The starting design was a nanobody that sat against putative glycerol kinase 5 from Spirurina, touching it with all three CDR loops and part of its framework.

Target sequence: MLSFVAEGCSHDTALPLKWARSIGLFDDVAQTSSIAAKTPHTDLCFVPAFGGLQTPINDTNACCAFLGLRADTSKEHMLRAILESIAFRMYQIWNAVLKEITFEVSQVVRCCGGVSSNDFICQTISTLVNRPVQRISEQSFASARGVAMMAGITAGMWKKSDLDDMIQIDKTFTPRIDERSTLLNAFRRWEHNIKRCLHYYDT

Starting nanobody: EVQLQASGGGLVQAGGSLRLSCAASRSISNILMEGWYRQAPGKQRELVASIQDNGETRYPDSVKGRFAISRDNAENTVYLQMNSLKPEDTAVYYCNTITNRGREFWGQGTQVTVSS

A model of the two together, with the target as the first chain:
């Protein structure tokens, strides 16, 4: 039996950070995860819809927005909200995939690509999905993903242990189950706010 | 092949205590995380205690302060001390070990029933 999670790496996850840098929310992309981790959570939401919102929402006319700004909102709060929104989008996709599949999935989630370079995003995803998240190297993912996805989709011919031997793991994140209920409440608020941004450009 | 054996379940009255054990048939190298999960009939499995390789423990709010996970490396055993048990704690409890390489080992369940 093959157990795995389909990993969709969105090319659009880099755009919110590029935009945030261009308007001065941070200087060094390598510091964004530590800045966000040190910044207290607030009710601030970011809707990451620069090119609309794809699966599962599928609304090309959705707009970007910050919702819940306050007079004391800092650029660090805005940066944290942007990074959280990326994790929330991945969690939406995760939930949509789980509803569609009928086979067992591994307790461990693996990620690569642009989002996986940010420790705050990976940690947030781990807590949301309530499973360990492992960042794998780009090279290991390209080889393992191509081979495993084709076999897992068509034949299920590979044992999980064979794939584990091929994968180079860079870092592992474990779920912070004591923080999860607060994070899920933030996700539900964020999903509600997404609805306020749908159909914005309809014409 | 490593086997996990969960034991220590049973019937207990509300307010009582139980201690669950999860014994590994042999030492497991490179442990990332060990945990206890529970599943009531018709409900999704939920993680109720975790212990990291560095000894850090975490619990959801529903059991925090009542449940305590611990590890005895000499006996290859993980424990779950459950105090102040409530009828809503009634479930099959499963132990789990995950290695740094992402290998998973699961114990068979042990039934915990809390009567009012």
């Amino acid at each position: 039996m093959l157990s795995f999670v389909a990993e969709g790496c969105s090319h659009d996850t880099a755009l919110p950070l590029k935009w945030a840098r261009s308007i001065g929310l941070f200087d060094d992309v390598a510091q964004t995860s530590s800045i966000a981790a040190k910044t207290p959570h607030t009710d601030l939401c970011f809707v990451p819809a620069f090119g609309g919102l794809q699966t599962p929402i599928n609304d090309t006319n959705a707009c970007c927005a910050f919702l819940g700004l306050r007079a004391d909102t800092s650029k660090e709060h805005m940066l944290r909200a942007i990074l959280e929104s990326i994790a929330f989008r991945m969690y939406q996709i995760w939930n949509a995939v789980l509803k569609e599949i009928t086979f067992e999935v591994s307790q461990v989630v693996r990620c690569c690509g642009g989002v996986s370079s940010n420790d705050f995003i990976c940690q947030t995803i781990s807590t949301l999905v309530n499973r360990p998240v492992q960042r794998i190297s780009e090279q290991s993912f390209a080889s393992a993903r191509g081979v495993a996805m084709m076999a897992g989709i068509t034949a299920g011919m590979w044992k999980k242990s064979d794939l584990d031997d091929m994968i180079q793991i860079d870092k592992t994140f474990t779920p912070r189950i004591d923080e999860r209920s607060t994070l899920l409440n933030a996700f539900r608020r964020w999903e509600h706010n997404i609805k306020r941004c749908l159909h914005y450009y309809d014409t | 092949e490593v086997q996990l054996q969960a034991s220590g379940g049973g019937l207990v009255q509300a307010g009582g205590s139980l201690r669950l054990s999860c014994a590994a048939s042999r030492s497991i190298s490179n442990i990332l995380m060990e945990g206890w999960y529970r599943q009531a009939p018709g409900k999704q499995r939920e993680l109720v205690a975790s212990i990291q390789d560095n000894g850090e423990t975490r619990y959801p709010d529903s059991v925090k302060g009542r449940f305590a996970i611990s590890r005895d490396n000499a006996e290859n055993t993980v424990y779950l001390q459950m105090n102040s048990l409530k009828p809503e704690d009634t479930a099959v409890y499963y132990c789990n070990t995950i290695t740094n390489r992402g290998r998973e080992f699961w114990g068979q369940g042990t039934q915990v029933t809390v009567s009012s």

Numbering runs sequentially along each chain, not by an antibody scheme. In CDR1, Leu32 and Met33 covered a patch formed by target Pro132, Thr172 and Thr174. Arg58 of CDR2 joined framework Leu47 and Pro60 around target Ile177. In CDR3, Ile98 lay against target Gln107, Val108 and Pro132, while Arg101 and Glu104 supplied hydrogen bonds. The structures and binding effects described here, however plausible, were computed and not measured.

Once glutamine was put in place of Arg58, the predicted interaction was severely undermined. The arginine had lain along target Arg176 and Ile177 and formed a salt bridge with Asp178, and the mutant had no reliable pose. Its reach and charge apparently outweighed any repulsion from target Arg176.

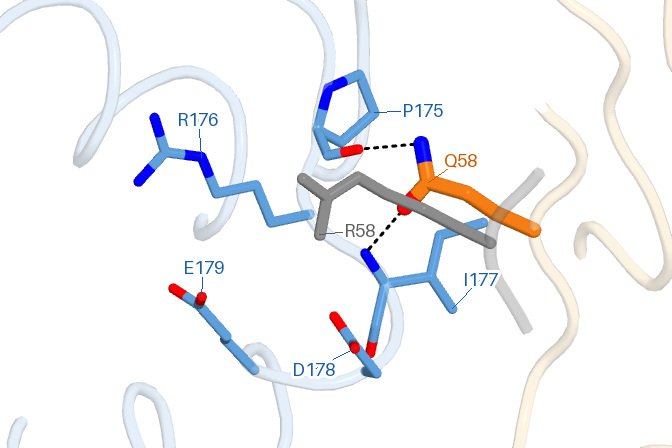
Glutamine (orange) in place of Arg58 (gray), with target residues Pro175 to Glu179 in blue. In every panel, a dashed line is a polar contact in that particular model; the text counts only contacts that most of the models share.

Phenylalanine in place of Tyr59 and tyrosine in place of Arg103 likely made the nanobody a looser binder than the running best. Either ring at CDR2 position 59 only grazed the target. In CDR3, Tyr103 gained a hydrogen bond to target Asp165, but removing a positive charge near target Asp164 may have cost more.

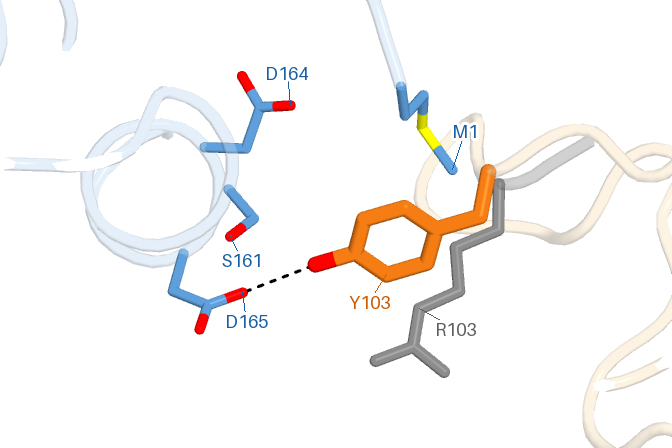
Tyrosine in place of Arg103, near target Asp164 and Asp165.

The next mutant modeled had arginine in place of Met33, phenylalanine in place of Ser50 and threonine in place of Ile98, and it appeared to bind far more weakly. It could not be placed with confidence. Met33 and Ile98 had both rested on target Pro132, which may suit polar neighbors poorly, although the added bulk at CDR2 position 50 could also have been responsible.

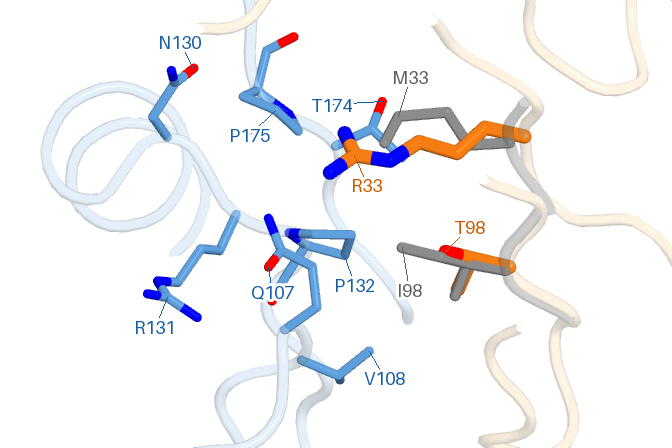
Arginine in place of Met33 and threonine in place of Ile98, overlaid on the earlier pose near target Val108, Pro132 and Thr174.

Glutamine in place of Tyr59: likely a better binder, and the new running best. Both side chains merely brushed target Ile177 and Asp178, so the contacts did not explain the gain.

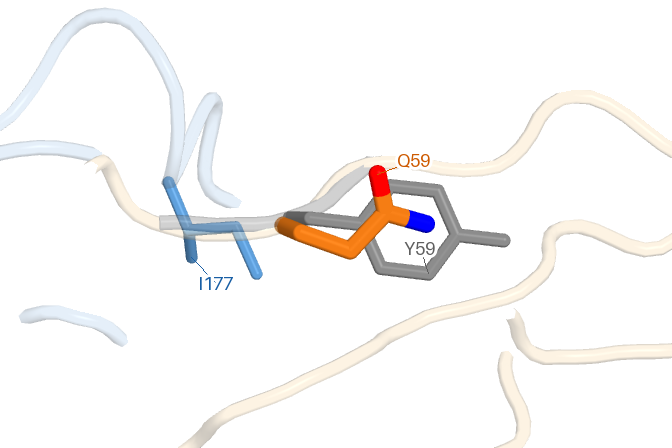
Glutamine in place of Tyr59, with target Ile177.

Histidine in place of Arg58, lysine in place of Ile98 and aspartate in place of Gly102 were expected to weaken the complex greatly. No dependable pose emerged. The mutations removed the arginine that paired with target Asp178 and brought two charges into CDR3, one where isoleucine had met the nonpolar target residues Val108 and Pro132. Any of these could have hurt.

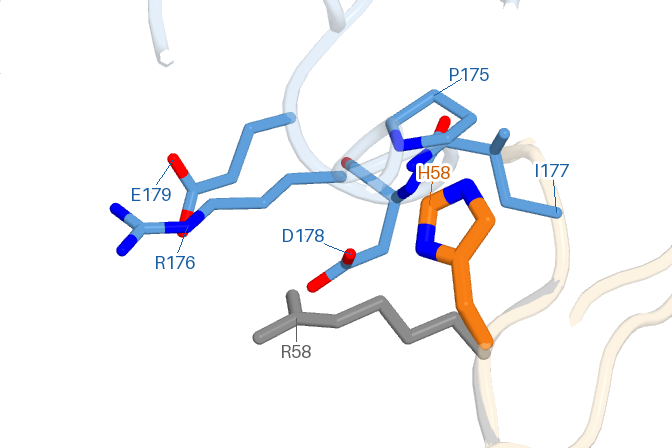
Histidine in place of Arg58, overlaid on the earlier pose beside target Pro175 to Glu179.

With valine in place of Met33 and arginine in place of Gln59, the modeled interaction was badly undermined and the pose became uncertain. Valine may have been too short to span target Pro132 and Thr174 as methionine had, but position 59 had already mattered despite its scant contact.

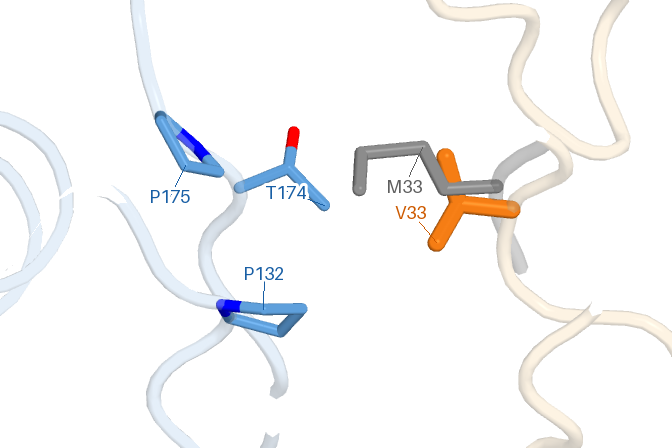
Valine in place of Met33, near target Pro132, Thr174 and Pro175.

Histidine in place of Ser50 and glutamine in place of Asn100 likely made the binder tighter, and both were carried forward. Where serine had hardly reached the target, His50 lay against its Ile177 and hydrogen-bonded to the backbone of its Pro175. CDR3 position 100 kept its backbone hydrogen bond to target Gln134. Elsewhere, Arg58 gained a salt bridge to target Glu179, and framework Tyr37 lost its packing against target Gln107. Better filling at position 50 was a plausible cause, though neither mutation was tried alone.

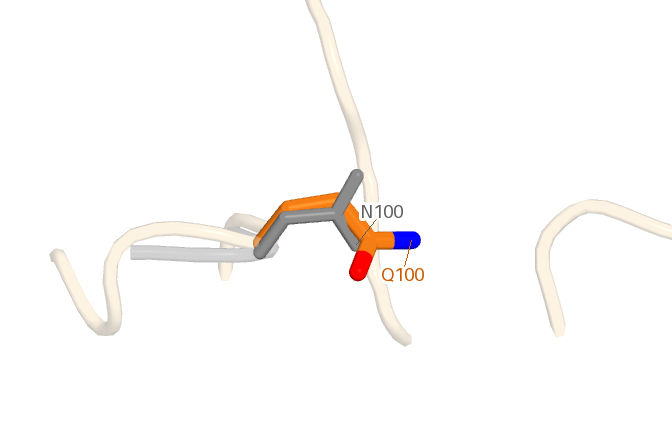
Glutamine in place of Asn100, with no target residue close enough to draw.

Aspartate in place of Ile98, when modeled, appeared to impair binding sharply. The isoleucine had been resting on target Pro132, and the mutant found no convincing pose. A carboxylate there would probably have to shed water with no partner to compensate.

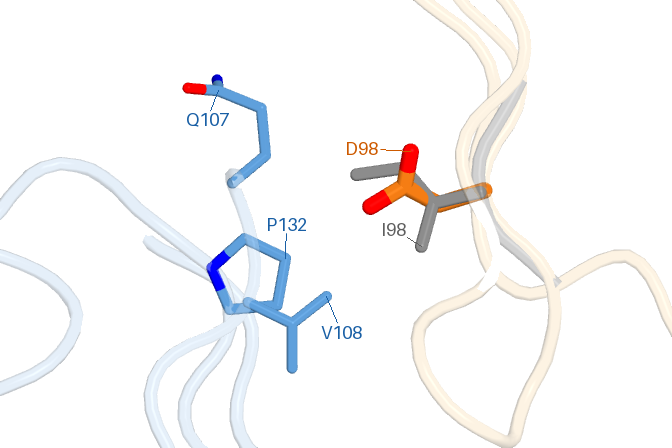
Aspartate in place of Ile98, overlaid on the earlier pose near target Gln107, Val108 and Pro132.

Phenylalanine in place of Ile98 and glutamine in place of Arg101: likely a much poorer binder than the running best. Its placement was unresolved. The ring may have crowded target Pro132, or glutamine may have been too short to reproduce the arginine's hydrogen bond to the backbone of target Asp164.

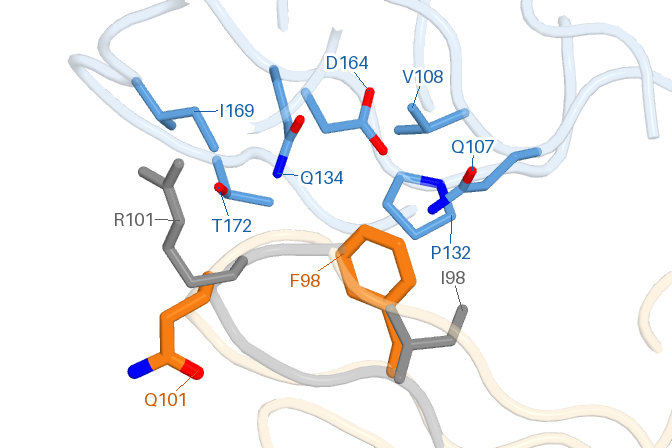
Phenylalanine in place of Ile98 and glutamine in place of Arg101, with target residues including Pro132, Asp164 and Ile169.

Isoleucine in place of Leu32, glycine in place of Arg58 and isoleucine in place of Arg101 were expected to leave a far weaker complex. Position 32 lost target Thr174, position 58 lost its salt bridges to target Asp178 and Glu179, and position 101 lost its hydrogen bonds to target Arg110 and Asp164. New polar contacts from framework Gln44 and Arg45 evidently did not offset losses in all three loops.

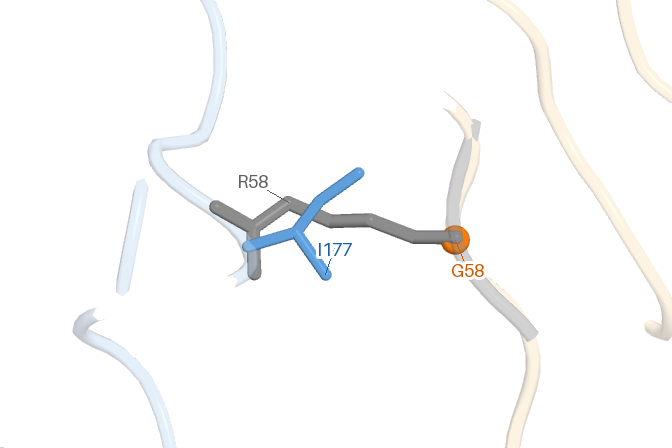
Glycine in place of Arg58 near target Ile177, with the earlier binder overlaid on the new pose.

Once isoleucine stood in place of Arg58, histidine in place of Asn96 and serine in place of Glu104, the predicted interaction was heavily undermined. There was no trustworthy pose to inspect. Asn96 in CDR3 had made little contact, but Glu104 had hydrogen-bonded to target Ser106 and the backbone of Gln107, so shortening it may have compounded the loss of the Arg58 salt bridges.

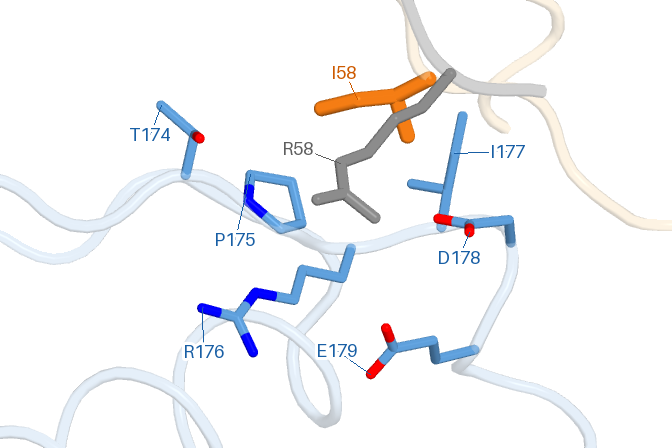
Isoleucine in place of Arg58, overlaid on the earlier pose beside target Thr174 to Glu179.

Modeled next were leucine in place of Gln52, glycine in place of Asp53 and isoleucine in place of Glu56, which together appeared to enhance binding. This CDR2 mutant became the running best. Leu52 stayed against target Thr174 without glutamine's hydrogen bond, and positions 53 and 56 made no lasting contact before or after. His50 traded its hydrogen bond to target Pro175 for packing, while Arg58 exchanged its salt bridges for hydrogen bonds to target Thr174 and the backbone of Pro175. The gain may have come from nonpolar packing, the removal of two negative charges or a changed loop shape.

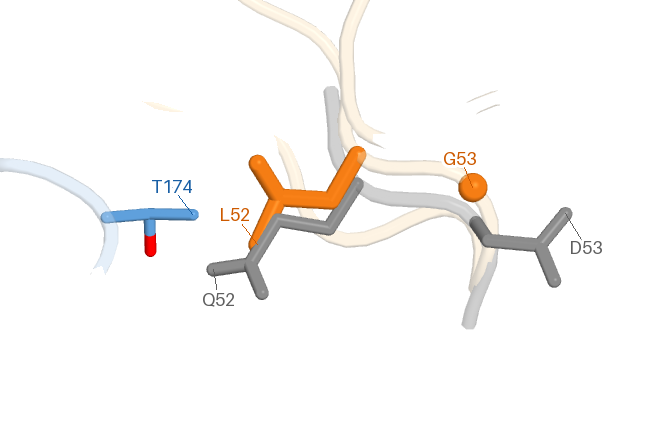
Leucine in place of Gln52 and glycine in place of Asp53, with target Thr174.

Serine in place of Leu32: likely a far poorer binder. Leucine had covered target Pro132, Thr172 and Thr174, and without it no clear pose was found. A small polar side chain probably could not cover the proline ring and threonine methyl groups.

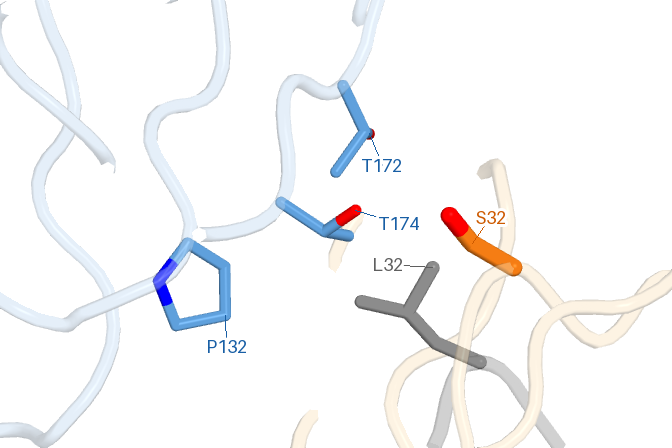
Serine in place of Leu32, near target Pro132, Thr172 and Thr174.

Lysine in place of Arg58, tyrosine in place of Asn96 and isoleucine in place of Arg101 were expected to weaken the complex substantially. Lys58 formed a salt bridge with target Asp178 but lacked arginine's hydrogen bonds, and Ile101 lost those to target Arg110, Asp164 and Ile167. The pose shifted, with Tyr96 meeting target Pro132 as Leu32 and Met33 left it. Keeping the charge at position 58 was not enough in this combination.

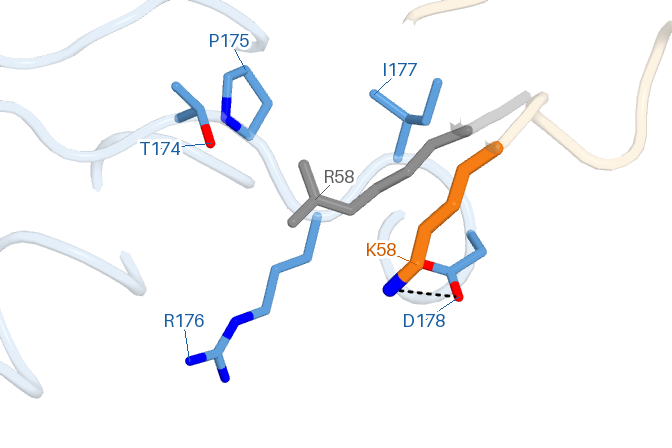
Lysine in place of Arg58, beside target Thr174 to Asp178.

With tyrosine in place of Leu52, phenylalanine in place of Arg101 and asparagine in place of Glu104, the computed interaction was greatly undermined, and no pose was credible. Phenylalanine could not donate arginine's hydrogen bonds to the target backbone at Asp164 and Ile167. The larger ring beside target Thr174 and the shorter side chain facing target Ser106 may also have contributed.

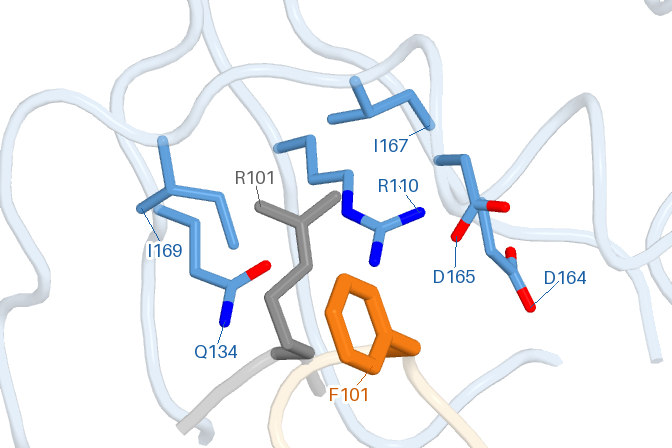
Phenylalanine in place of Arg101, with target residues including Arg110, Asp164, Ile167 and Ile169.

A model with serine in place of Leu52 and alanine in place of Arg58 appeared to bind much more weakly. Ser52 lost steady contact with target Thr174. Ala58 still touched target Ile177 but gave up the hydrogen bonds and the rest of arginine's packing, suggesting that this stretch needed longer side chains.

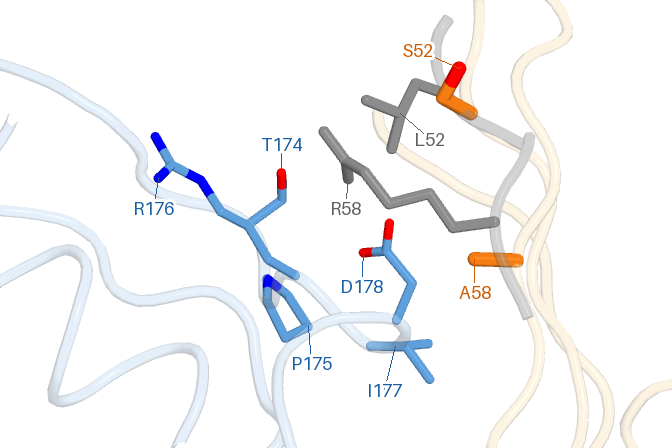
Alanine in place of Arg58 and serine in place of Leu52, beside target Thr174 to Asp178.

Threonine in place of Leu32 and isoleucine in place of Leu52: likely a poorer binder than the running best. Ile52 still lay against target Thr174, whereas Thr32 lost target Pro132 and only skimmed Thr172 and Thr174. This pointed to position 32, as the serine mutant had, though the two mutations were not separated.

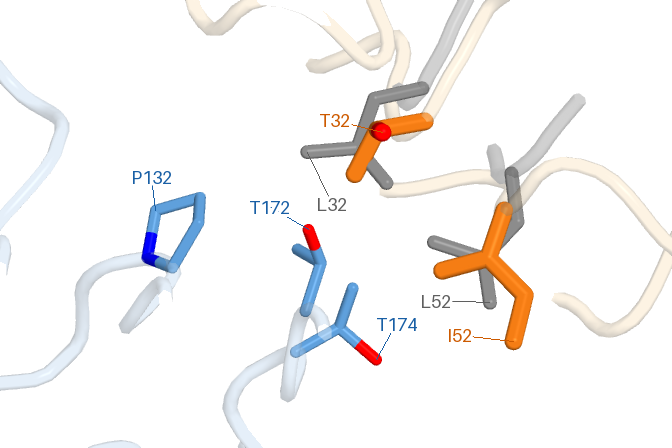
Threonine in place of Leu32 and isoleucine in place of Leu52, near target Pro132, Thr172 and Thr174.

The best design overall carried His50, Leu52, Gly53, Ile56, Gln59 and Gln100. It had a confidently modeled interface and was predicted to bind far better than the start.

Final nanobody: EVQLQASGGGLVQAGGSLRLSCAASRSISNILMEGWYRQAPGKQRELVAHILGNGITRQPDSVKGRFAISRDNAENTVYLQMNSLKPEDTAVYYCNTITQRGREFWGQGTQVTVSS

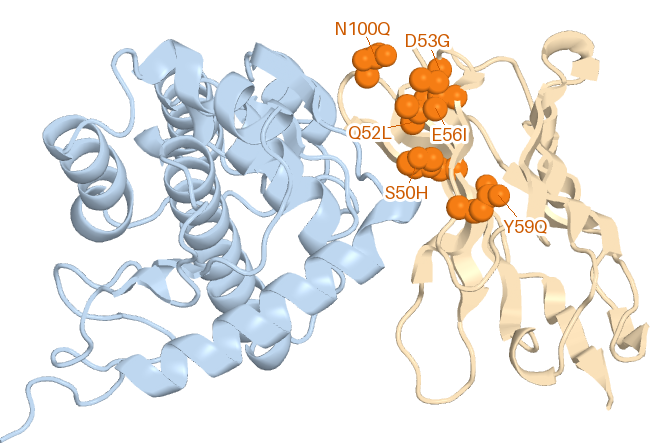
The final complex, with the target pale blue, the binder pale orange and side chains that differ from the start as orange spheres.

The predictions favored nonpolar cover over target Pro132 and its neighbors Val108, Thr172 and Thr174, supplied by binder Leu32, Met33, Leu52 and Ile98. They favored arginine at binder positions 58 and 101, where it could both pack and hydrogen-bond to the target backbone. On evidence from combined mutations only, they also favored His50 against target Pro175 and Ile177, Glu104 at target Ser106 and Gln107, and a less acidic CDR2. Glutamine was preferred at binder position 59 for no visible reason. The clearest things to avoid were a small polar residue at 32, a negative charge at 98 and the loss of Arg58. Every mutant lacking Arg101 was also predicted to bind far worse, though each carried other mutations.